Biochemist: This site sets exposed aromatic and aliphatic side chains among charged and polar ones, mostly on strands. How does a binder cover the greasy parts without stranding the polar groups?

Structural biologist: Ours, an 83-residue minibinder, approaches with two helices. The target is a secretion system C-terminal sorting domain-containing protein from Haliscomenobacter. All structures and effects of mutations here are computed predictions, not measurements.

Biochemist: The target sequence is: MELGEIYILTEERTAVLDVKSDKPQRVSLIVQDKLGTPCFEQQINLEKGSQTLQFPVEGLKPGSYFVWLHYGNLTKMVSFKVNTSKPLKPEPKKNFLLNVKFFSW

The starting binder is: NNEEELNEDEEYEDEILFKAFKILMKYYQKIFNKIAKVIRKKYPNLSKEEVDDITQDLMRRYWLSNAPKRKKEILKILKKLKQ

Predicted structure:
């Protein structure tokens, strides 16, 4: 499973995460704050290929957050930041300092 | 990376949190595998996929229901790894 970067659509108050799966599989998506407190949860049936996952960020205070994806006995974690007035870039080719490339492959 | 970061404190904290959560994930994988082995032993007619689906649901429920305890577990894991 390959994960893209998390991008926030500020006007829609929605985070976007690109994923690529090599097979159909069920995943659990859990969003947590820095203390590990769950903020949002959903289960998703991925199809083979590239897909875009979305989850709400409305009501999240500014700060760092972590997204956990559990699929079978495997996991991946990516992070994102919520700022009150600034969206993340949609495709940073040079890597964000706090972006998802640290934990995605 | 092509650019230098000027907010070293903020980047440093996030790096530590990433490492701590990565270690916590290894603990979840170990628990996952132990539970899956117990389920396979108790229900030998289930396929590997069925066992993994059941185990994943148990782990998800446990992960969500124990959210208030997770901070303490993260701190314990970090302490053990620092030795």
């Amino acid at each position: 499973m390959e994960l893209g970067e998390i991008y926030i659509l500020t006007e829609e108050r929605t985070a976007v995460l690109d994923v690529k799966s090599d097979k159909p599989q069920r995943v659990s998506l859990i969003v947590q704050d820095k203390l590990g407190t769950p903020c949002f949860e959903q289960q998703i049936n991925l199809e083979k290929g590239s897909q875009t996952l979305q989850f709400p960020v409305e009501g999240l205070k500014p700060g760092s957050y972590f997204v956990w994806l559990h699929y079978g006995n495997l996991t991946k974690m990516v992070s994102f930041k919520v700022n009150t007035s600034k969206p993340l870039k949609p495709e940073p080719k040079k890597n964000f300092l706090l972006n998802v490339k640290f934990f995605s492959w | 990376n092509n650019e230098e970061e000027l907010n070293e404190d903020e980047e440093y904290e996030d790096e530590i949190l990433f490492k701590a959560f990565k270690i916590l994930m290894k603990y979840y994988q170990k628990i996952f595998n132990k539970i899956a082995k117990v389920i396979r032993k108790k229900y030998p007619n289930l396929s590997k996929e069925e066992v993994d689906d059941i185990t994943q649901d148990l782990m998800r429920r446990y992960w969500l229901s124990n959210a208030p305890k997770r901070k303490k577990e993260i701190l314990k894991i970090l302490k053990k790894l620092k030795q």

Each trial mutates the best design so far. Is binding enhanced by N1G with L64Y?

Structural biologist: No, it is predicted to be diminished, with no reliable placement. Binder N1 makes no lasting contact, but L64, in helix 2, rests against target I30, P38 and E41. Tyrosine may be too bulky there.

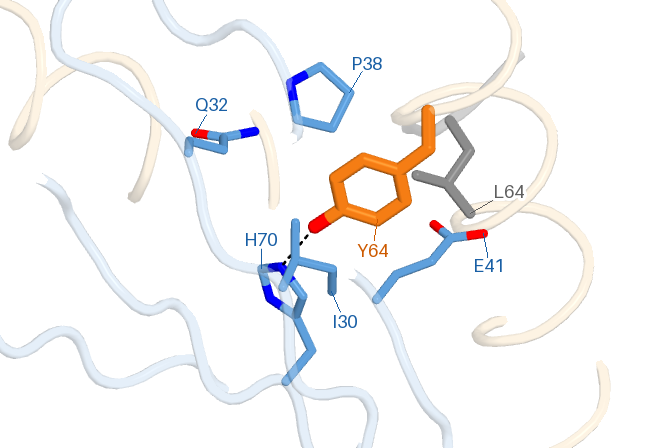
L64Y near target I30, P38 and E41, with the old side chain gray, the new one orange and target residues blue. Each close-up shows one of several predicted models, with close polar atoms joined by dashes; the description keeps to bonds found in a majority of the models.

Biochemist: Do E11K and F32Y do anything to binding?

Structural biologist: Not really, they are predicted to be neutral. In helix 1, position 11 stays off the target, and either ring at 32 lies against target loop residues G72 and N73.

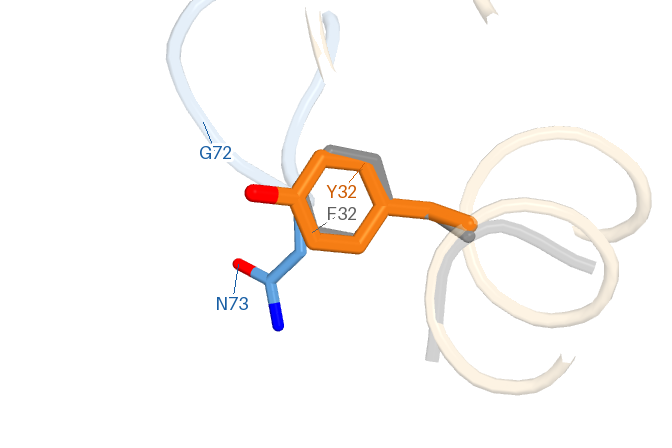
F32Y beside target G72 and N73.

Biochemist: After M25I and Q56F, does the binder attach better?

Structural biologist: Yes, better in the model, so both stay. Binder I25 keeps methionine's contacts with target W68 and T75 and adds M77. F56 trades glutamine's backbone hydrogen bonds for packing against target R26, H70, Y71 and G72. Either could help by burying more surface.

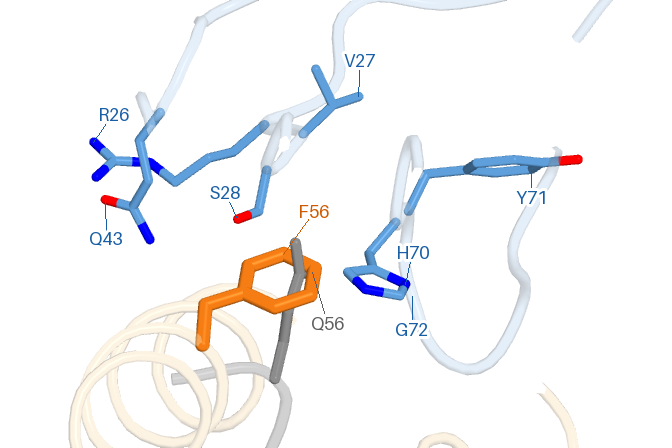
Q56F with target R26, H70, Y71 and G72.

Biochemist: Would F21N with W63H bind weaker or stronger?

Structural biologist: Much stronger, the prediction says, and both are kept. The binder shifts. Its N21 still touches target F66, W68 and M77, but also hydrogen-bonds to Q32 and the K34 backbone, which phenylalanine cannot. Binder H63 retains tryptophan's bond to target Q32 and contact with W68, adding I30 and a hydrogen bond to H70. Smaller polar residues seem to suit this mixed surface, though I can't divide the credit.

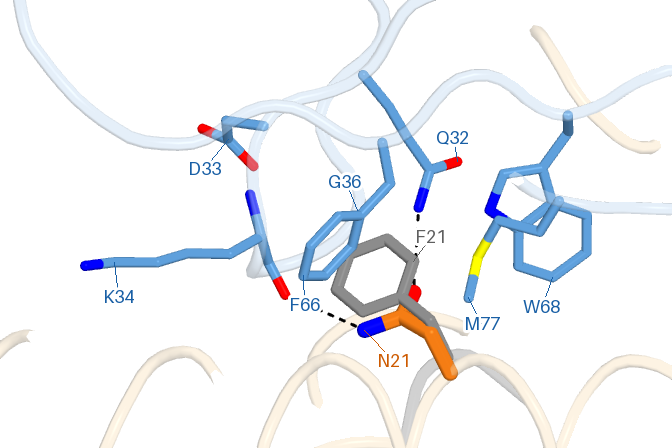
F21N among target Q32, K34, F66, W68 and M77.

Biochemist: Is binding enhanced by F32Y with P68A?

Structural biologist: No, predicted binding is essentially unaltered. Tyrosine again matches phenylalanine against target G72 and N73, and neither residue at binder position 68 engages the target.

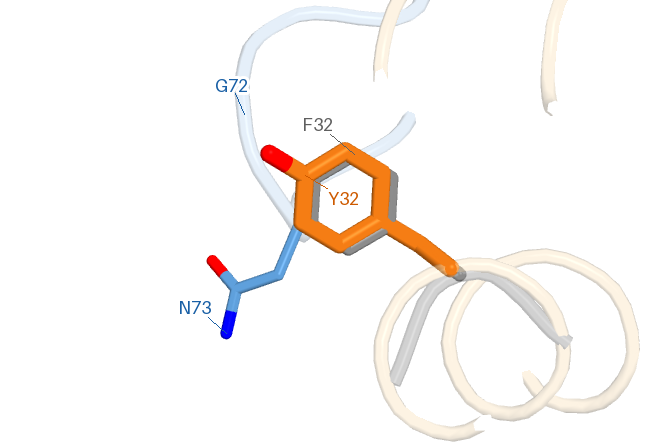
F32Y by target G72 and N73, with the old binder overlaid on the new pose.

Biochemist: Do E8P and F18K affect binding?

Structural biologist: Yes, they weaken it greatly in the model. Binder position 8 makes no contact, but F18 covered target F66, M77, V78 and S79. The binder now docks differently, with K18 against target Q43, perhaps because burying a charge on that greasy patch is costly.

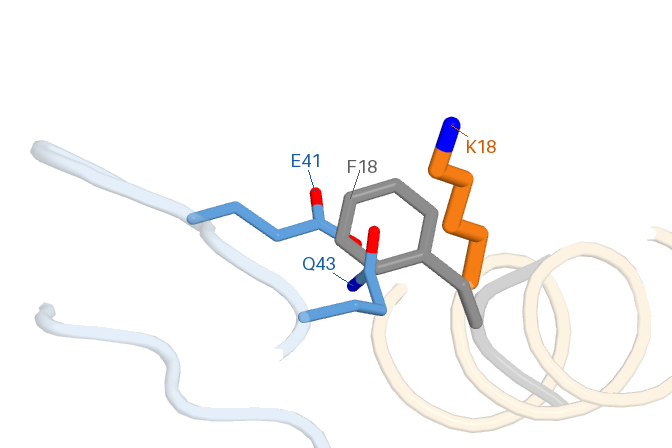
F18K near target E41 and Q43, with the old binder overlaid on the new pose.

Biochemist: With F18K and K71I, does it attach better?

Structural biologist: No, far less well by prediction, and it finds no dependable position. Besides losing the F18 ring, the binder replaces K71, which leaned on target L35. Either could hurt.

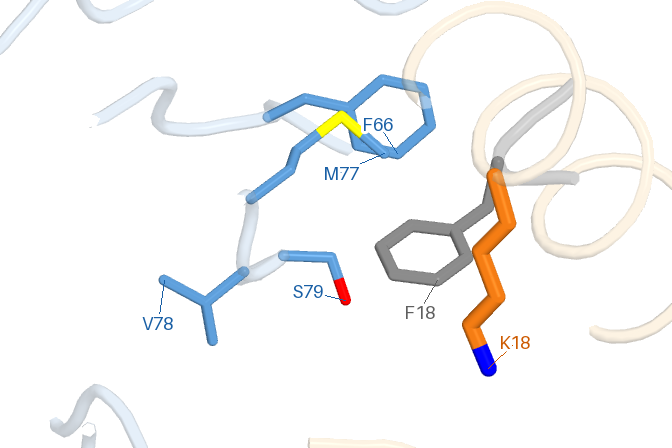
F18K overlaid on the earlier pose, by target F66, M77, V78 and S79.

Biochemist: Would D14N with F18L be weaker or stronger?

Structural biologist: Much weaker, according to the model. Binder N14 keeps the hydrogen bond to target S64 but, being uncharged, loses the salt bridge to K34. L18 reaches target F66 and M77 but misses V78 and S79. Both the charge and the broad ring may matter.

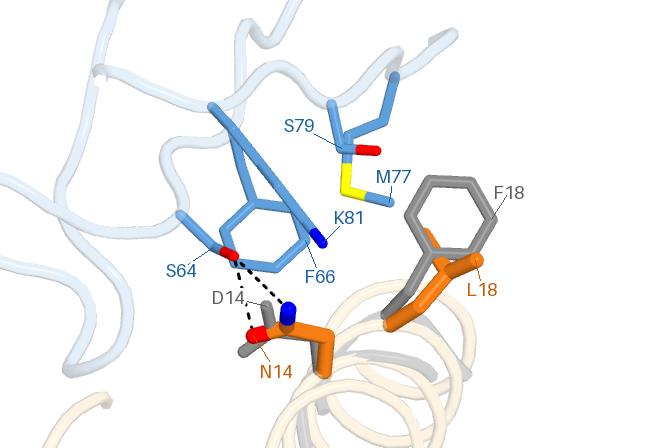
F18L and D14N near target S64, F66, M77 and K81, with the old binder overlaid on the new pose.

Biochemist: Is binding enhanced by Q29D with F32Y?

Structural biologist: Yes, it is predicted to be enhanced, and both carry forward. Binder Q29 only touched target L74. The shorter aspartate also meets N73 and hydrogen-bonds to the backbone and side chain of T75. Since F32Y keeps its contacts and appeared in neutral trials earlier, D29 probably explains the gain.

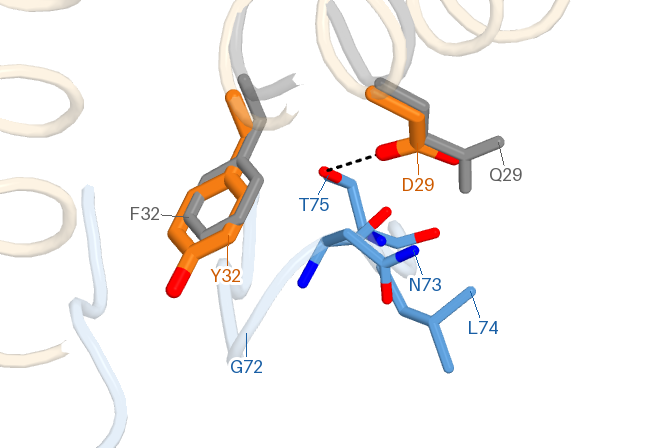
Q29D and F32Y along target G72, N73, L74 and T75.

Biochemist: Do F18K and K76R change anything?

Structural biologist: Yes, predicted binding weakens sharply, with no trustworthy arrangement. Binder K76 had no steady contact, so suspicion falls again on removing the ring from target F66 and M77.

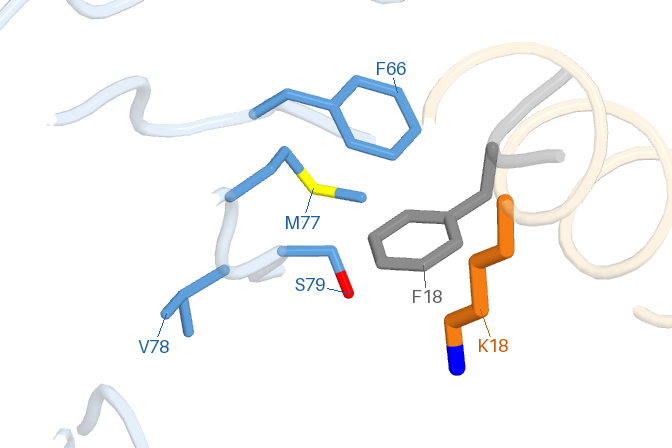
F18K by target F66, M77, V78 and S79.

Biochemist: After L17Y and H63G, does it attach better?

Structural biologist: No, the model has it attaching far less well and cannot place it reliably. Tyrosine may crowd binder L17's spot against target K34 and F66. Glycine removes H63's hydrogen bonds and packing, and may loosen helix 2.

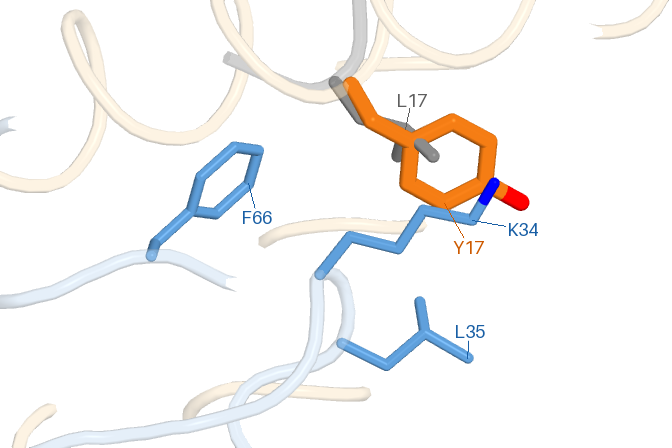
L17Y near target K34, L35 and F66.

Biochemist: Would N21R with R70Q be weaker or stronger?

Structural biologist: Far weaker, by prediction, with no settled placement. Arginine may be too long for binder N21's niche beside target Q32. Glutamine may be too short to replace binder R70, which touched target W68 and hydrogen-bonded to the G36 backbone.

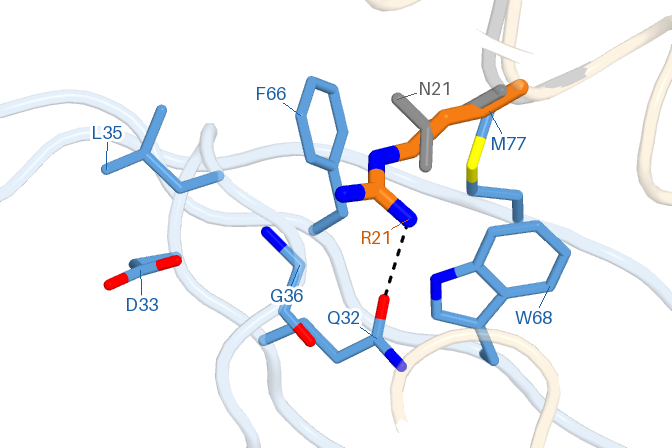
N21R among target Q32, G36, F66, W68 and M77.

Biochemist: Is binding enhanced by E3D with F18K?

Structural biologist: No, computed binding is greatly diminished. Binder position 3 stays clear, while K18 abandons the greasy patch and only grazes target S79. The binder's D14 salt bridge and N21 hydrogen bonds also vanish, suggesting that F18 steadies its neighbours.

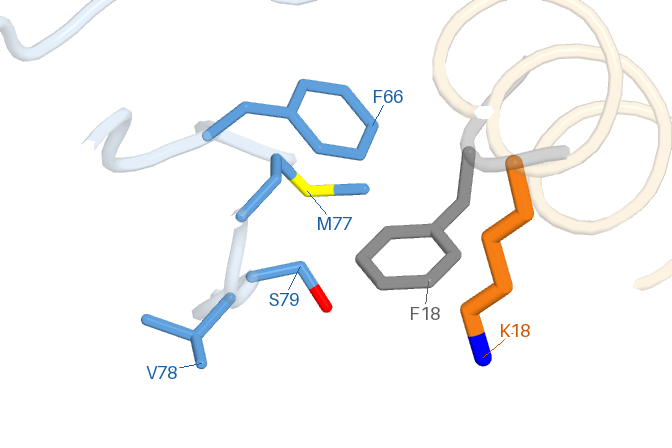
F18K with target F66, M77, V78 and S79.

Biochemist: Do P68A and K71I do anything?

Structural biologist: Yes, they weaken predicted binding greatly. Binder I71 loses lysine's contact with target L35, the pose shifts, and binder F18 slips off target V78 and S79. P68A was tolerated earlier, so K71I is the likelier cause, perhaps through its shorter reach.

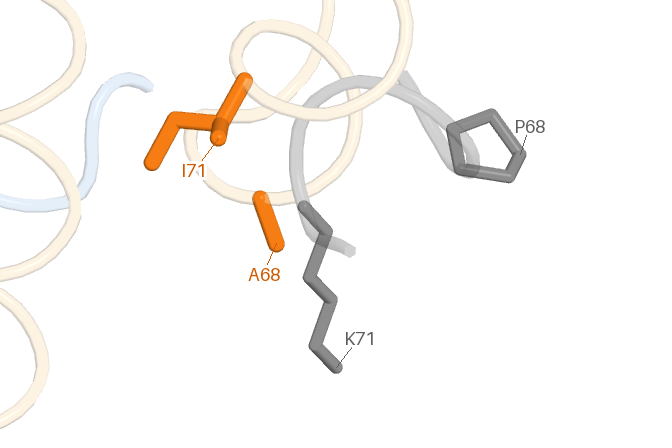
K71I and P68A, with the old binder overlaid on the new pose and no target residue close enough to draw.

Biochemist: With N33D and I74V, does it attach better?

Structural biologist: No, far less well in the model. Binder D33 keeps the hydrogen bond to target N73, but V74 loses isoleucine's contact with target L35 and just brushes K34. Binder N21's hydrogen bonds go too. The shorter side chain or the added charge could be responsible.

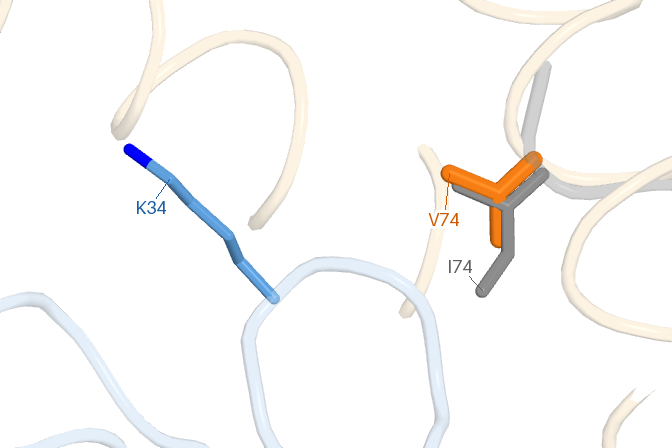
I74V near target K34, with the old binder overlaid on the new pose.

Biochemist: Would E8P with L58I be weaker or stronger?

Structural biologist: Probably neither, the predictions are roughly equal. Neither binder position holds the target, before or after. That further implicates F18K in its earlier pairing with E8P.

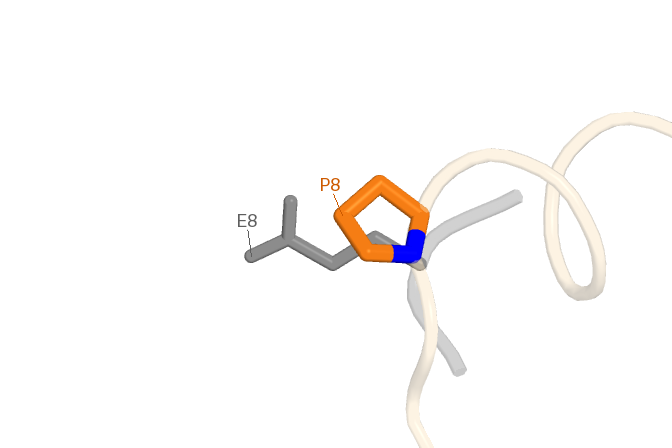
E8P, with no target residue close enough to draw.

Biochemist: Is binding enhanced by E8P with L24V?

Structural biologist: No, essentially unaltered in the model. Binder position 8 remains free, and V24 still reaches target W68, as leucine did. Target Q32 exchanges a hydrogen bond with binder N21 for one with R70.

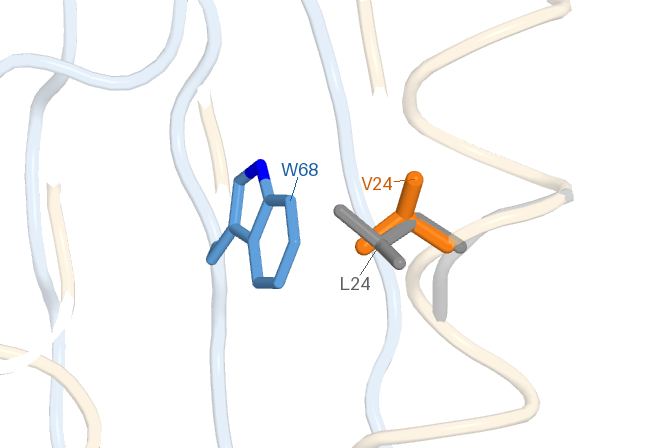
L24V against target W68, with the old binder overlaid on the new pose.

Biochemist: Do N21Y and F56S affect binding?

Structural biologist: Yes, they are predicted to weaken it greatly. Binder Y21 preserves asparagine's contacts and adds a hydrogen bond to the target's G36 backbone, though its bulk may drive the accompanying shift in pose. Binder F56 had come to cover target R26, V27, S28 and Q43, whereas serine scarcely reaches G72. That lost packing is a plausible cause.

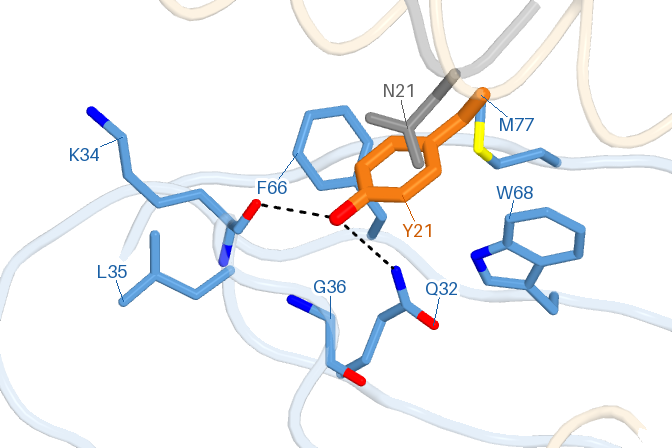
N21Y among target Q32, K34, G36, F66, W68 and M77.

Biochemist: After E11D and D29H, does it attach better?

Structural biologist: No, far less well by prediction, with no reliable docking. Binder E11 only skimmed target K81, so I suspect that histidine cannot reproduce D29's hydrogen bonds to target T75.

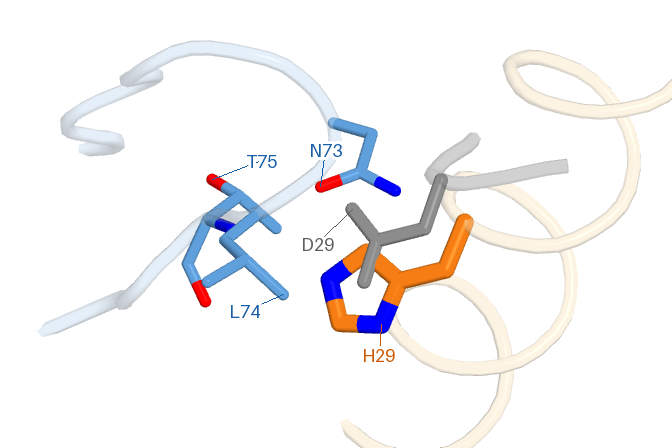
D29H beside target N73, L74 and T75.

Biochemist: Which design comes out best overall?

Structural biologist: The one carrying F21N, M25I, Q29D, F32Y, Q56F and W63H, predicted to bind far better than the start: NNEEELNEDEEYEDEILFKANKILIKYYDKIYNKIAKVIRKKYPNLSKEEVDDITFDLMRRYHLSNAPKRKKEILKILKKLKQ

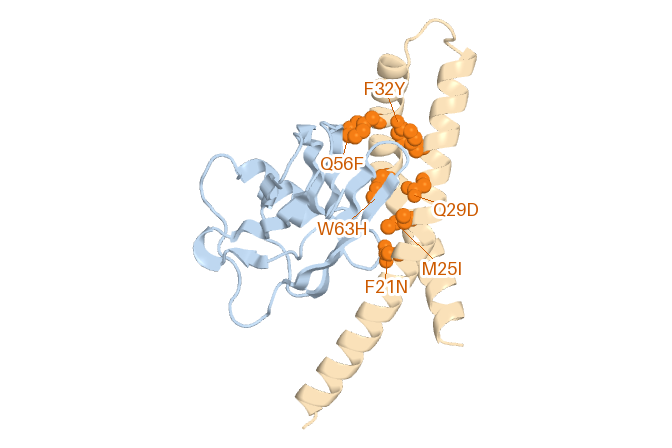
The final complex, with the target pale blue, the binder pale orange and mutated side chains as orange spheres.

Biochemist: What does this target want from a binder?

Structural biologist: On helix 1, the predictions favor phenylalanine at 18 over target F66 and M77, with aliphatic residues at 17 and 25. They favor compact polar partners nearby: D14 for target K34, N21 for target Q32 and the K34 backbone, and D29 for target T75.

On helix 2, they favor a ring at 56, histidine at 63 between target Q32 and H70, and leucine at 64. The binder's R70, K71 and I74 appear worth keeping against the target's L35 and G36 loop.

They argue most consistently against lysine at 18. Since mutations came in pairs, the other warnings are less certain: avoid added bulk at 17, 21, 29 and 64, lost charge at 14, and shorter side chains at 56, 63, 70, 71 and 74.